An antibody Fv against a bacterial SnoaL-like protein

The target was a bacterial SnoaL-like domain-containing protein, possibly represented here by a single domain. The site lay mainly on the helical stretch from residue 53 to 66, a loop spanning residues 42 to 45, and the C-terminal end.

Target sequence: MTKQEMDATAEAYFTAVCAGDAEQLRALFADDVRWRIPKGAIEPYGGVHQGAEKIVGMMLGAVGESFVAGSQRFHVRTTLIGDDVVCKETEMTATAPDGRAYRNDYTFFFAFRGGSISEIREHVDTRYAAEFFG

Starting antibody Fv: VH: QVQLQQSGAELMKPGASVKISCKATGYKFTRSFMEWVKQRPGHGLEWIGEIFPGAGDTNYNEKFKGKATFTADTSSNTAYMQLSSLTSEDSAVYYCARAKLLIFALIWYWGQGTSVTVSS VL: DIKMTQSPSSMYASLGERVTITCKASQDIGKGLSWFQQKPGKSPKTLIYRASNLLDGVPSRFSGSGSGQDYSLTISSLEYEDMGIYYCLQDSLDSSTFGSGTKLEIK

Predicted complex (target, then binder):
């Protein structure tokens, strides 16, 4: 993939997640895509998850239950593009069902293989997140 | 409102198989785990395993591998558990439960239970 | 596998009494613990998720606390409707383990 194609695919990931569009999101992933979250991020999500259909369902399920539909936005601060990886430093904003504003730092590494995302490494301020939801 | 409606009580003979249904309403069936739990009188709650209906991915408690089989029908929003080679030790109430995925938690919502009685 | 040691197995308490039920995990479970109440003849009902978060509609006399391996459920002032069996659950996406249960009897 060209660097331009990789960057466009990473941006499409955010579009699909914010829209809650399972088919669009699935189309970006390799069949065996991995989703890595810091092991101290949250129970039960910490660790590595694998499989495109499972990951799409988990991502959109968690987002859909945690935030008001249509309220999620990713504000990209920095884009770094390597040979087979794109890093997106973002601030994510959303509205919780109780009306509180969620605003957190999310950094994503998207690894690519054969024209598809093969791994998503997600980094987030877990202390803020845990205090906001819990 | 989330509801899980389980199939009715079953009276079974030893060696038979039974299939319990759990119909889900009020949430995206393909975006949550469905849990299965056994409760024998005097033995508390035992986790049997789970299915993610959106992918058909299953995970079984080792104790129940070969005993329980999970399936899901996304067109009817119904999960199934089949129990094979029934014995009297399989006489129990069986629950399905939705494990609601939040970003940072799981919240369980339970079905009403299905009684299975295996005649001695 | 994670083991959950729940205590006591049963208890007898008076109306208005403060009640505490404990669960100990065999390893650090990072607050991945839920509490359920099962009233006689009914299915279990979630009281608390992630150790301390009270589910909407659960009376405020219920509270949960703990971290690491040690967790507790407290009823600040026991009411007749609180009779039943209480279970803790270590929950995760790959496996889950229930405590053995605590039967709470009132008189």
């Amino acid at each position: 993939m060209t660097k331009q194609e990789m960057d466009a695919t990473a941006e499409a990931y955010f579009t699909a997640v914010c829209a809650g569009d399972a088919e669009q999101l699935r189309a970006l992933f390799a069949d065996d895509v991995r989703w890595r979250i810091p092991k101290g991020a949250i129970e039960p999500y910490g660790g590595v998850h694998q499989g495109a259909e499972k990951i799409v369902g988990m991502m959109l399920g968690a987002v859909g239950e945690s935030f008001v539909a249509g309220s999620q936005r990713f504000h990209v601060r920095t884009t770094l593009i390597g040979d087979d990886v794109v890093c997106k430093e973002t601030e994510m904003t959303a509205t919780a069902p109780d009306g509180r504003a969620y605003r957190n730092d999310y950094t994503f590494f998207f690894a690519f293989r054969g024209g598809s995302i093969s791994e998503i490494r997600e980094h987030v301020d877990t202390r803020y997140a845990a205090e906001f939801f819990g | 409102q989330v509801q899980l409606q389980q199939s009715g009580a079953e009276l079974m003979k030893p060696g038979a198989s039974v299939k319990i249904s759990c119909k889900a309403t009020g949430y995206k069936f393909t975006r949550s785990f469905m849990e299965w739990v056994k409760q024998r009188p005097g033995h508390g709650l035992e986790w049997i395993g789970e299915i993610f209906p959106g992918a058909g991915d299953t995970n079984y408690n080792e104790k129940f591998k070969g005993k329980a089989t999970f399936t899901a029908d996304t067109s009817s929003n119904t999960a199934y558990m089949q129990l094979s080679s029934l014995t009297s030790e399989d006489s129990a109430v069986y629950y399905c439960a939705r494990a609601k995925l939040l970003i940072f938690a799981l919240i369980w919502y339970w079905g009403q239970g299905t009684s299975v009685t295996v005649s001695s | 596998d994670i083991k959950m040691t729940q205590s006591p197995s049963s208890m007898y308490a008076s109306l208005g009494e403060r009640v505490t039920i404990t669960c100990k995990a065999s390893q650090d479970i990072g607050k991945g613990l839920s509490w359920f109440q099962q009233k006689p003849g009914k299915s279990p009902k979630t009281l608390i998720y992630r150790a301390s978060n009270l589910l909407d509609g659960v009376p405020s006399r219920f509270s949960g606390s703990g971290s690491g391996q040690d967790y507790s459920l407290t009823i600040s002032s026991l009411e007749y409707e609180d009779m039943g069996i209480y279970y803790c659950l270590q929950d995760s996406l790959d496996s889950s383990t229930f405590g053995s249960g605590t039967k709470l009897e009132i008189k």

All structures and outcomes here were computed, with a model's prediction standing in for any assay. Heavy- and light-chain residues carry the prefixes H: and L:, target residues carry none, and numbering is sequential along each chain. Each candidate was made from, and compared with, the best design so far, called the working design.

The first candidate was H:G54M+H:L101F. H:Gly54 only grazed Glu53, while H:Leu101, in CDR-H3, lay against Tyr45 and Met58. The pair ranked worse and was dropped. The methionine merely brushed the helix, and the phenylalanine added Ala62 to the leucine's partners. Nearby, H:Phe104 gained Ala41 and Thr126 but lost Phe133, and L:Arg50 reached Ile42. The added bulk may have shifted CDR-H3, though neither mutation could be singled out.

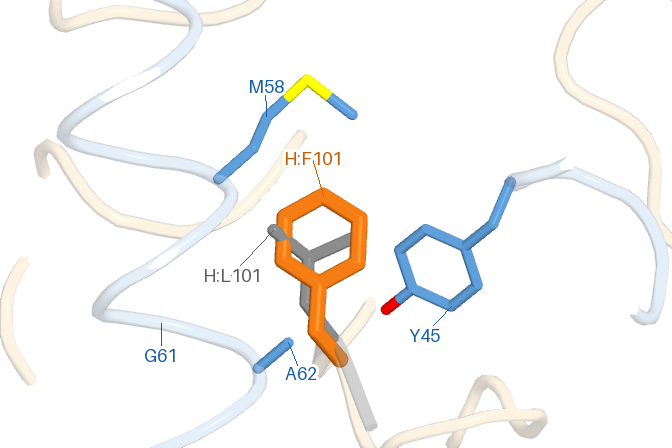
H:L101F near Tyr45, Met58 and Ala62, with the old side chain gray, the new one orange and target residues blue, as in all close-ups. In every panel, a dashed line is a polar contact in that particular model; a bond that most other predictions lack is treated as absent in the text.

In H:F52P+H:I103S, two hydrophobic residues were replaced. H:Phe52, in CDR-H2, covered Lys54, Gly57 and Met58. H:Ile103 nestled among Ala62, Ser66, Phe67 and Phe133 and made a backbone hydrogen bond to Ser66. This candidate was far less likely to bind, by the model, which could not place it reliably. Proline lacks the broad aromatic face and serine is small and polar, so either could have undone a nonpolar contact.

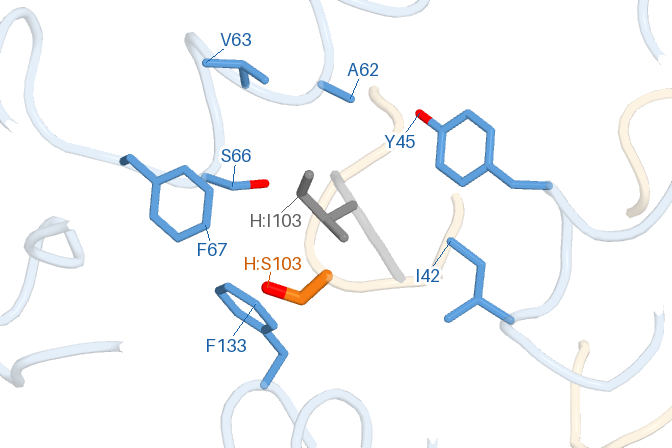
H:I103S overlaid on the working design's pose, among Ala62, Ser66, Phe67 and Phe133.

H:F104M altered a CDR-H3 residue that rested on Ile42 and Phe133. Predicted affinity rose, and this became the working design. Methionine kept both partners and added Ala129 and Ala130. Its flexible, nonpolar chain probably followed the surface of the C-terminal helix better than a rigid ring did.

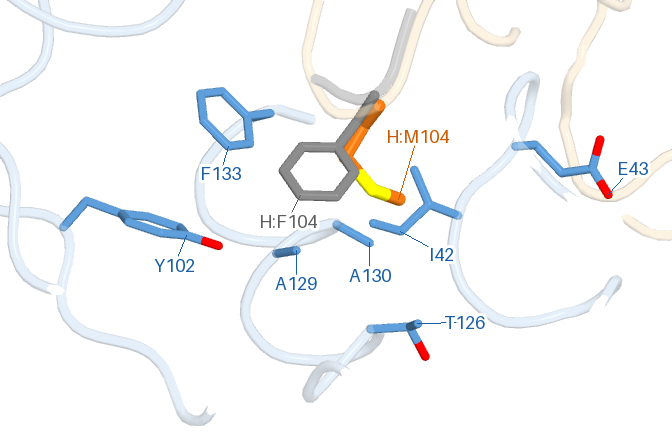
H:F104M beside Ile42, Ala129, Ala130 and Phe133.

H:A55I+H:A105F enlarged two alanines. H:Ala55 sat against Glu53 and Lys54, and H:Ala105 lightly touched Glu43 and Pro44. The calculation strongly disfavored the pair and gave no dependable binding arrangement. One or both positions may have lacked room for a large side chain.

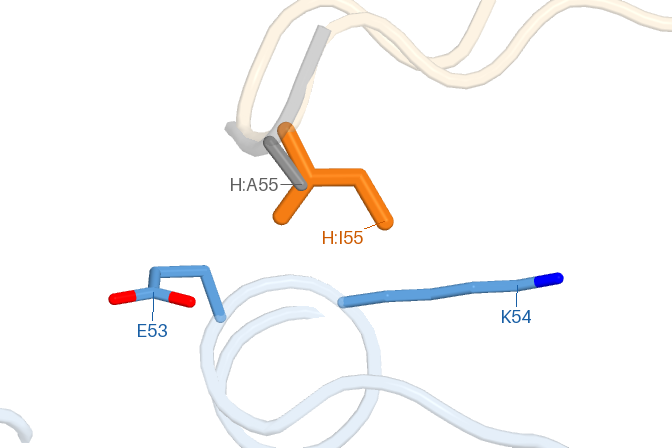
H:A55I next to Glu53 and Lys54.

H:L102R put a positive charge at a residue that leaned on Glu65 and made a backbone hydrogen bond to Tyr45. The candidate ranked far worse, and its placement on the target was uncertain. A neighboring glutamate was evidently not enough to make arginine suitable. Leucine may have helped shape the loop, or a further cation close to H:Arg98 and H:Lys100 may have been costly.

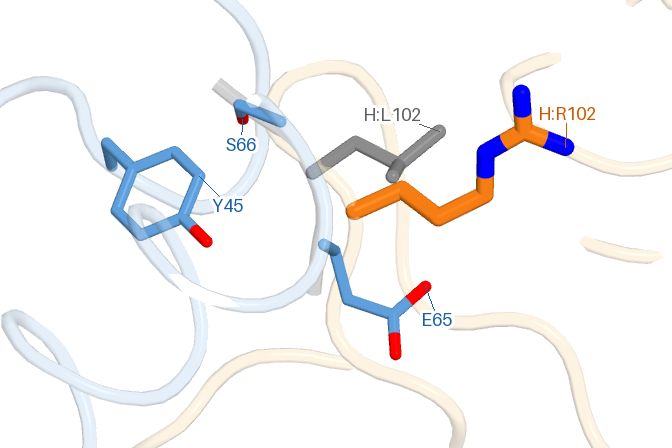
H:L102R with Tyr45, Glu65 and Ser66.

H:A55V+H:D57T changed two CDR-H2 residues: the alanine beside Glu53 and Lys54, and an aspartate that packed against Lys54 and formed a salt bridge with it. Predicted affinity fell sharply, and no trustworthy complex emerged. Threonine cannot supply the negative charge, and valine, like isoleucine earlier, may have crowded position 55. The two effects could not be separated.

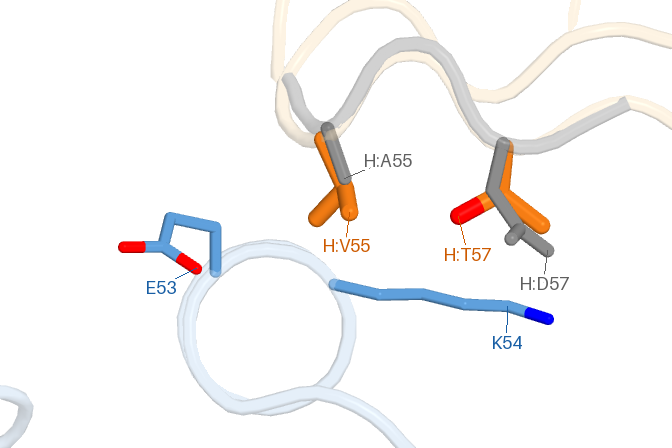
H:A55V+H:D57T superimposed on the working design's pose, near Glu53 and Lys54.

H:R31Y+L:G32A changed the first CDR of each chain. H:Arg31 lay over Leu60 and Gly61, whereas L:Gly32 had no lasting contact. The candidate was predicted to bind more tightly, and both mutations were kept. Tyrosine extended the contact to Gly57, and alanine reached Glu43. Elsewhere, L:Arg50 gained a hydrogen bond to the Gly134 backbone, and L:Leu93 lost a contact with His49. Glycines leave a flat patch on a helix, which plausibly suited an aromatic ring, but the gain belonged to the pair.

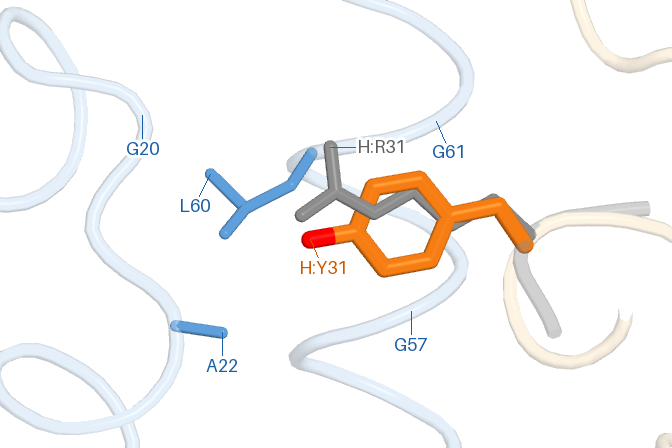
H:R31Y over Gly57, Leu60 and Gly61.

L:A32T+L:L55E replaced the new alanine against Glu43 and a CDR-L2 leucine with no steady target partner. The calculation favored this candidate, which became the working design. Threonine touched Pro44 as well as Glu43, so its slightly larger side chain may have filled a gap beside the target loop. The glutamate made no steady contact either, and contacts could not explain any share it had in the gain.

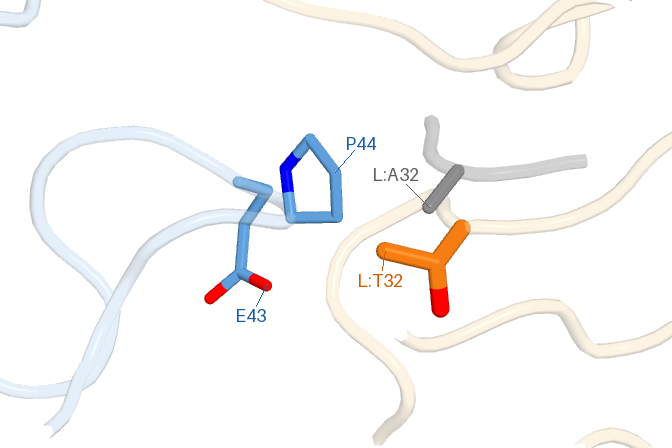
L:A32T against Glu43 and Pro44.

H:Y31I+H:F33A removed two aromatic rings from CDR-H1, the tyrosine over Gly57, Leu60 and Gly61 and the phenylalanine against Lys54. The result was predicted to bind far more weakly, and the model did not settle on a pose. Branched isoleucine probably covered the flat patch poorly, while alanine may have been too short to reach the lysine.

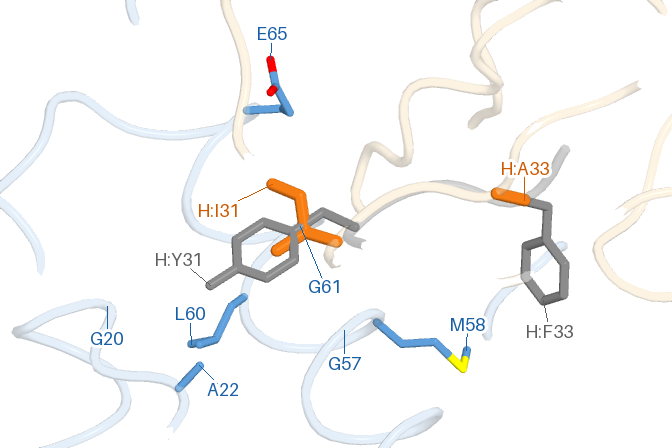
H:Y31I+H:F33A near Gly57, Met58, Leu60 and Gly61.

H:K100Y+H:A105I returned to CDR-H3. H:Lys100 lay along Glu65 and formed a salt bridge with it, while H:Ala105 skimmed Glu43, Pro44 and Tyr45. The candidate ranked far worse and could not be positioned with confidence. Tyrosine removed the charge that complemented Glu65, and extra bulk at position 105 may again have been a burden.

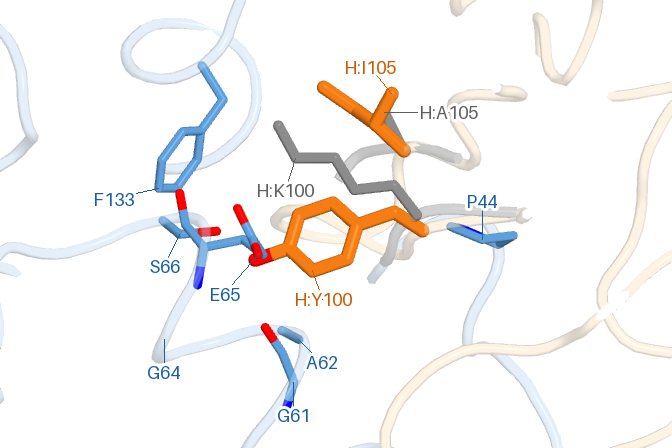
H:K100Y+H:A105I laid onto the working design's pose, with Pro44, Glu65 and Ser66.

In H:T30L+L:R50T, the heavy-chain threonine had only a glancing contact with Gly57, and the light-chain arginine was hydrogen-bonded to the Gly134 backbone. Predicted affinity fell steeply. Neither replacement held a steady contact, and L:Thr32 lost Pro44. Threonine was probably too short to reach the target's C-terminus, although the leucine may also have contributed to the fall.

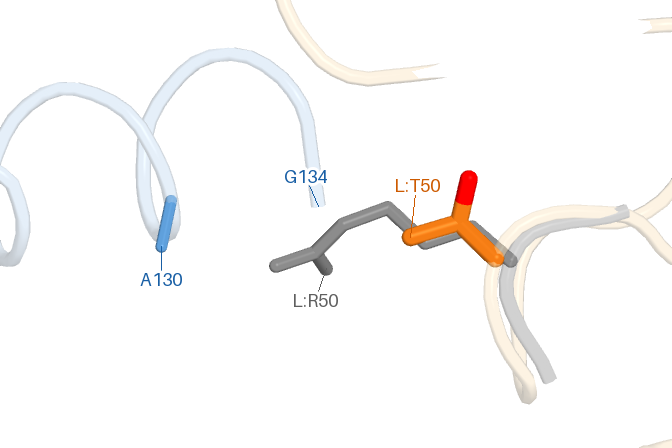
L:R50T near Ala130 and Gly134.

H:R98G+L:L93M replaced an arginine salt-bridged to Glu65 and a CDR-L3 leucine that sat on Pro44 and Tyr45. By the model, the candidate was much less likely to bind. Glycine lost the salt bridge, and methionine kept Pro44 but traded Tyr45 for Met58. H:Phe33 also lost Lys54, H:Leu101 lost a contact it had acquired with Ala62, and L:Thr32 lost Pro44. Such scattered losses suggested a general loosening, perhaps because glycine removed both a charge and support at the base of CDR-H3.

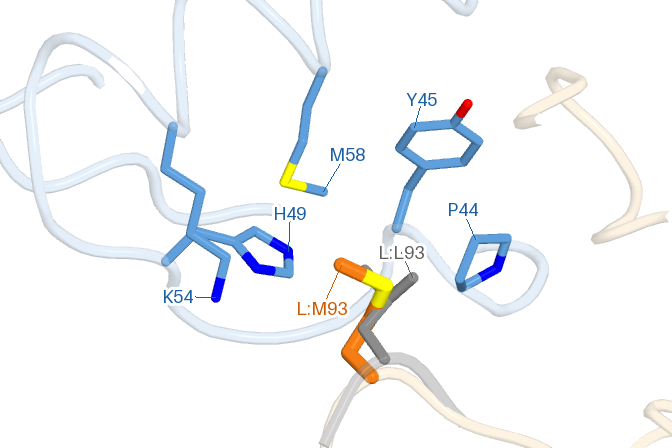
L:L93M among Pro44, Tyr45 and Met58.

H:F33L+H:L101F exchanged residue types between two positions, where the phenylalanine touched Lys54 and the leucine touched Tyr45, Met58 and Ala62. The calculation disfavored the exchange. H:Leu33 made no steady contact, H:Phe101 found only the same three partners, and H:Ala55 lost Glu53. Position 33 seemed to need the ring's reach. Phenylalanine at 101 had now appeared in two lower-ranked candidates, though never alone.

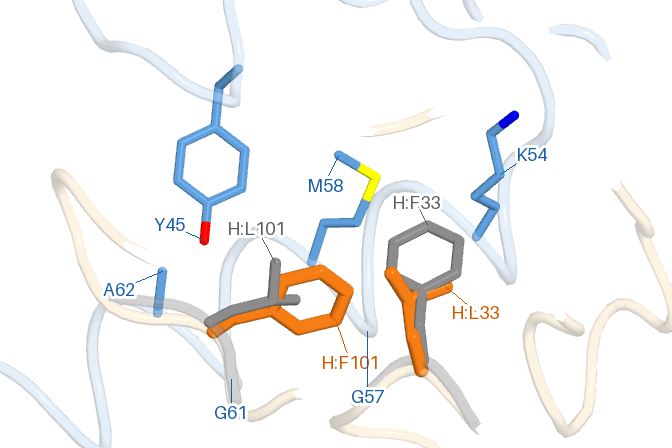
H:F33L+H:L101F with Tyr45, Lys54, Met58 and Ala62.

H:F52W+H:L102R enlarged the ring over Lys54, Gly57 and Met58 and again replaced the leucine that met Tyr45 and Glu65. The pair was predicted to bind much more weakly. Both new residues kept the old contacts, but the arginine formed no salt bridge with Glu65. H:Leu101 gained Pro44, while H:Phe33 lost Lys54, L:Thr32 lost Pro44 and L:Leu93 lost Tyr45. Since H:L102R had ranked far worse by itself, it could have accounted for the result, leaving the effect of tryptophan unresolved.

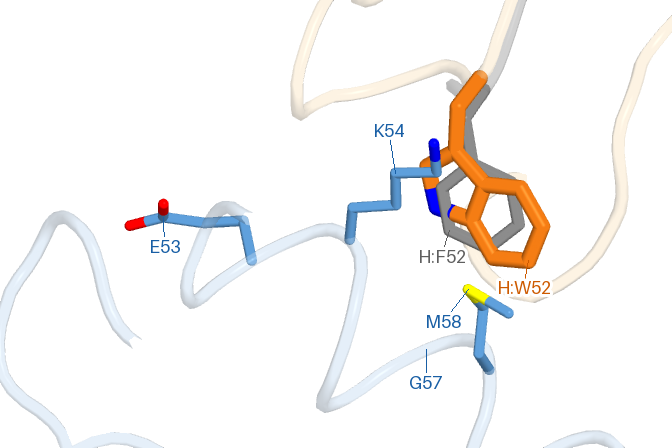
H:F52W over Lys54, Gly57 and Met58.

H:K100L replaced the lysine that both packed against Glu65 and paired with its charge. The calculation strongly disfavored it. Leucine preserved the packing but not the salt bridge, and H:Leu101 lost Ala62. Together with the earlier tyrosine, this suggested that the positive charge mattered and that nonpolar contact could not replace it.

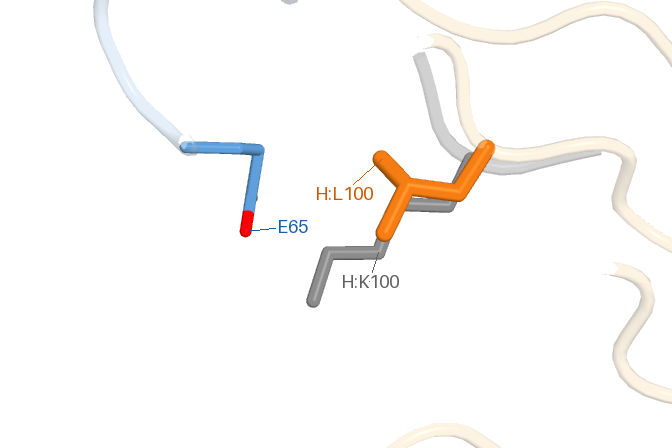
H:K100L beside Glu65.

The best design overall was therefore the one reached with L:A32T+L:L55E. Relative to the start it carried H:R31Y+H:F104M+L:G32T+L:L55E, ranked far better, and had a confidently predicted interface.

Final antibody Fv: VH: QVQLQQSGAELMKPGASVKISCKATGYKFTYSFMEWVKQRPGHGLEWIGEIFPGAGDTNYNEKFKGKATFTADTSSNTAYMQLSSLTSEDSAVYYCARAKLLIMALIWYWGQGTSVTVSS VL: DIKMTQSPSSMYASLGERVTITCKASQDIGKTLSWFQQKPGKSPKTLIYRASNLEDGVPSRFSGSGSGQDYSLTISSLEYEDMGIYYCLQDSLDSSTFGSGTKLEIK

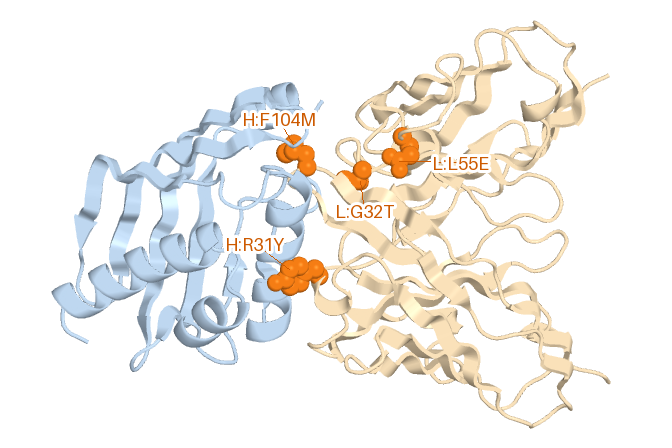
The final complex, with the target pale blue, the antibody pale orange and side chains that differ from the start shown as orange spheres.

Against this target, the predictions favored a largely nonpolar CDR-H3 supported by charge pairs. H:Leu101 covered Tyr45, Met58 and Ala62, H:Leu102 and H:Ile103 combined packing with backbone hydrogen bonds, and flexible H:Met104 fitted against Ile42 and the C-terminal helix. Glu65 was paired with H:Arg98 and H:Lys100, and Lys54 with H:Asp57. Aromatic rings at H:31, H:33 and H:52 lined the helix from Lys54 to Gly61. The light chain supplied a small threonine at L:32 and a leucine at L:93 against the Pro44 loop, and a long hydrogen-bond donor at L:50 for Gly134.

Single mutations gave the clearest guidance: the predictions favored methionine over phenylalanine at H:104, lysine over leucine at H:100, and leucine over arginine at H:102. On the weaker evidence of paired mutations, they also argued against enlarging H:Ala55, H:Leu101 or H:Ala105, stripping the aromatic rings, making H:103 small and polar, or removing the charged side chains at H:57, H:98 and L:50.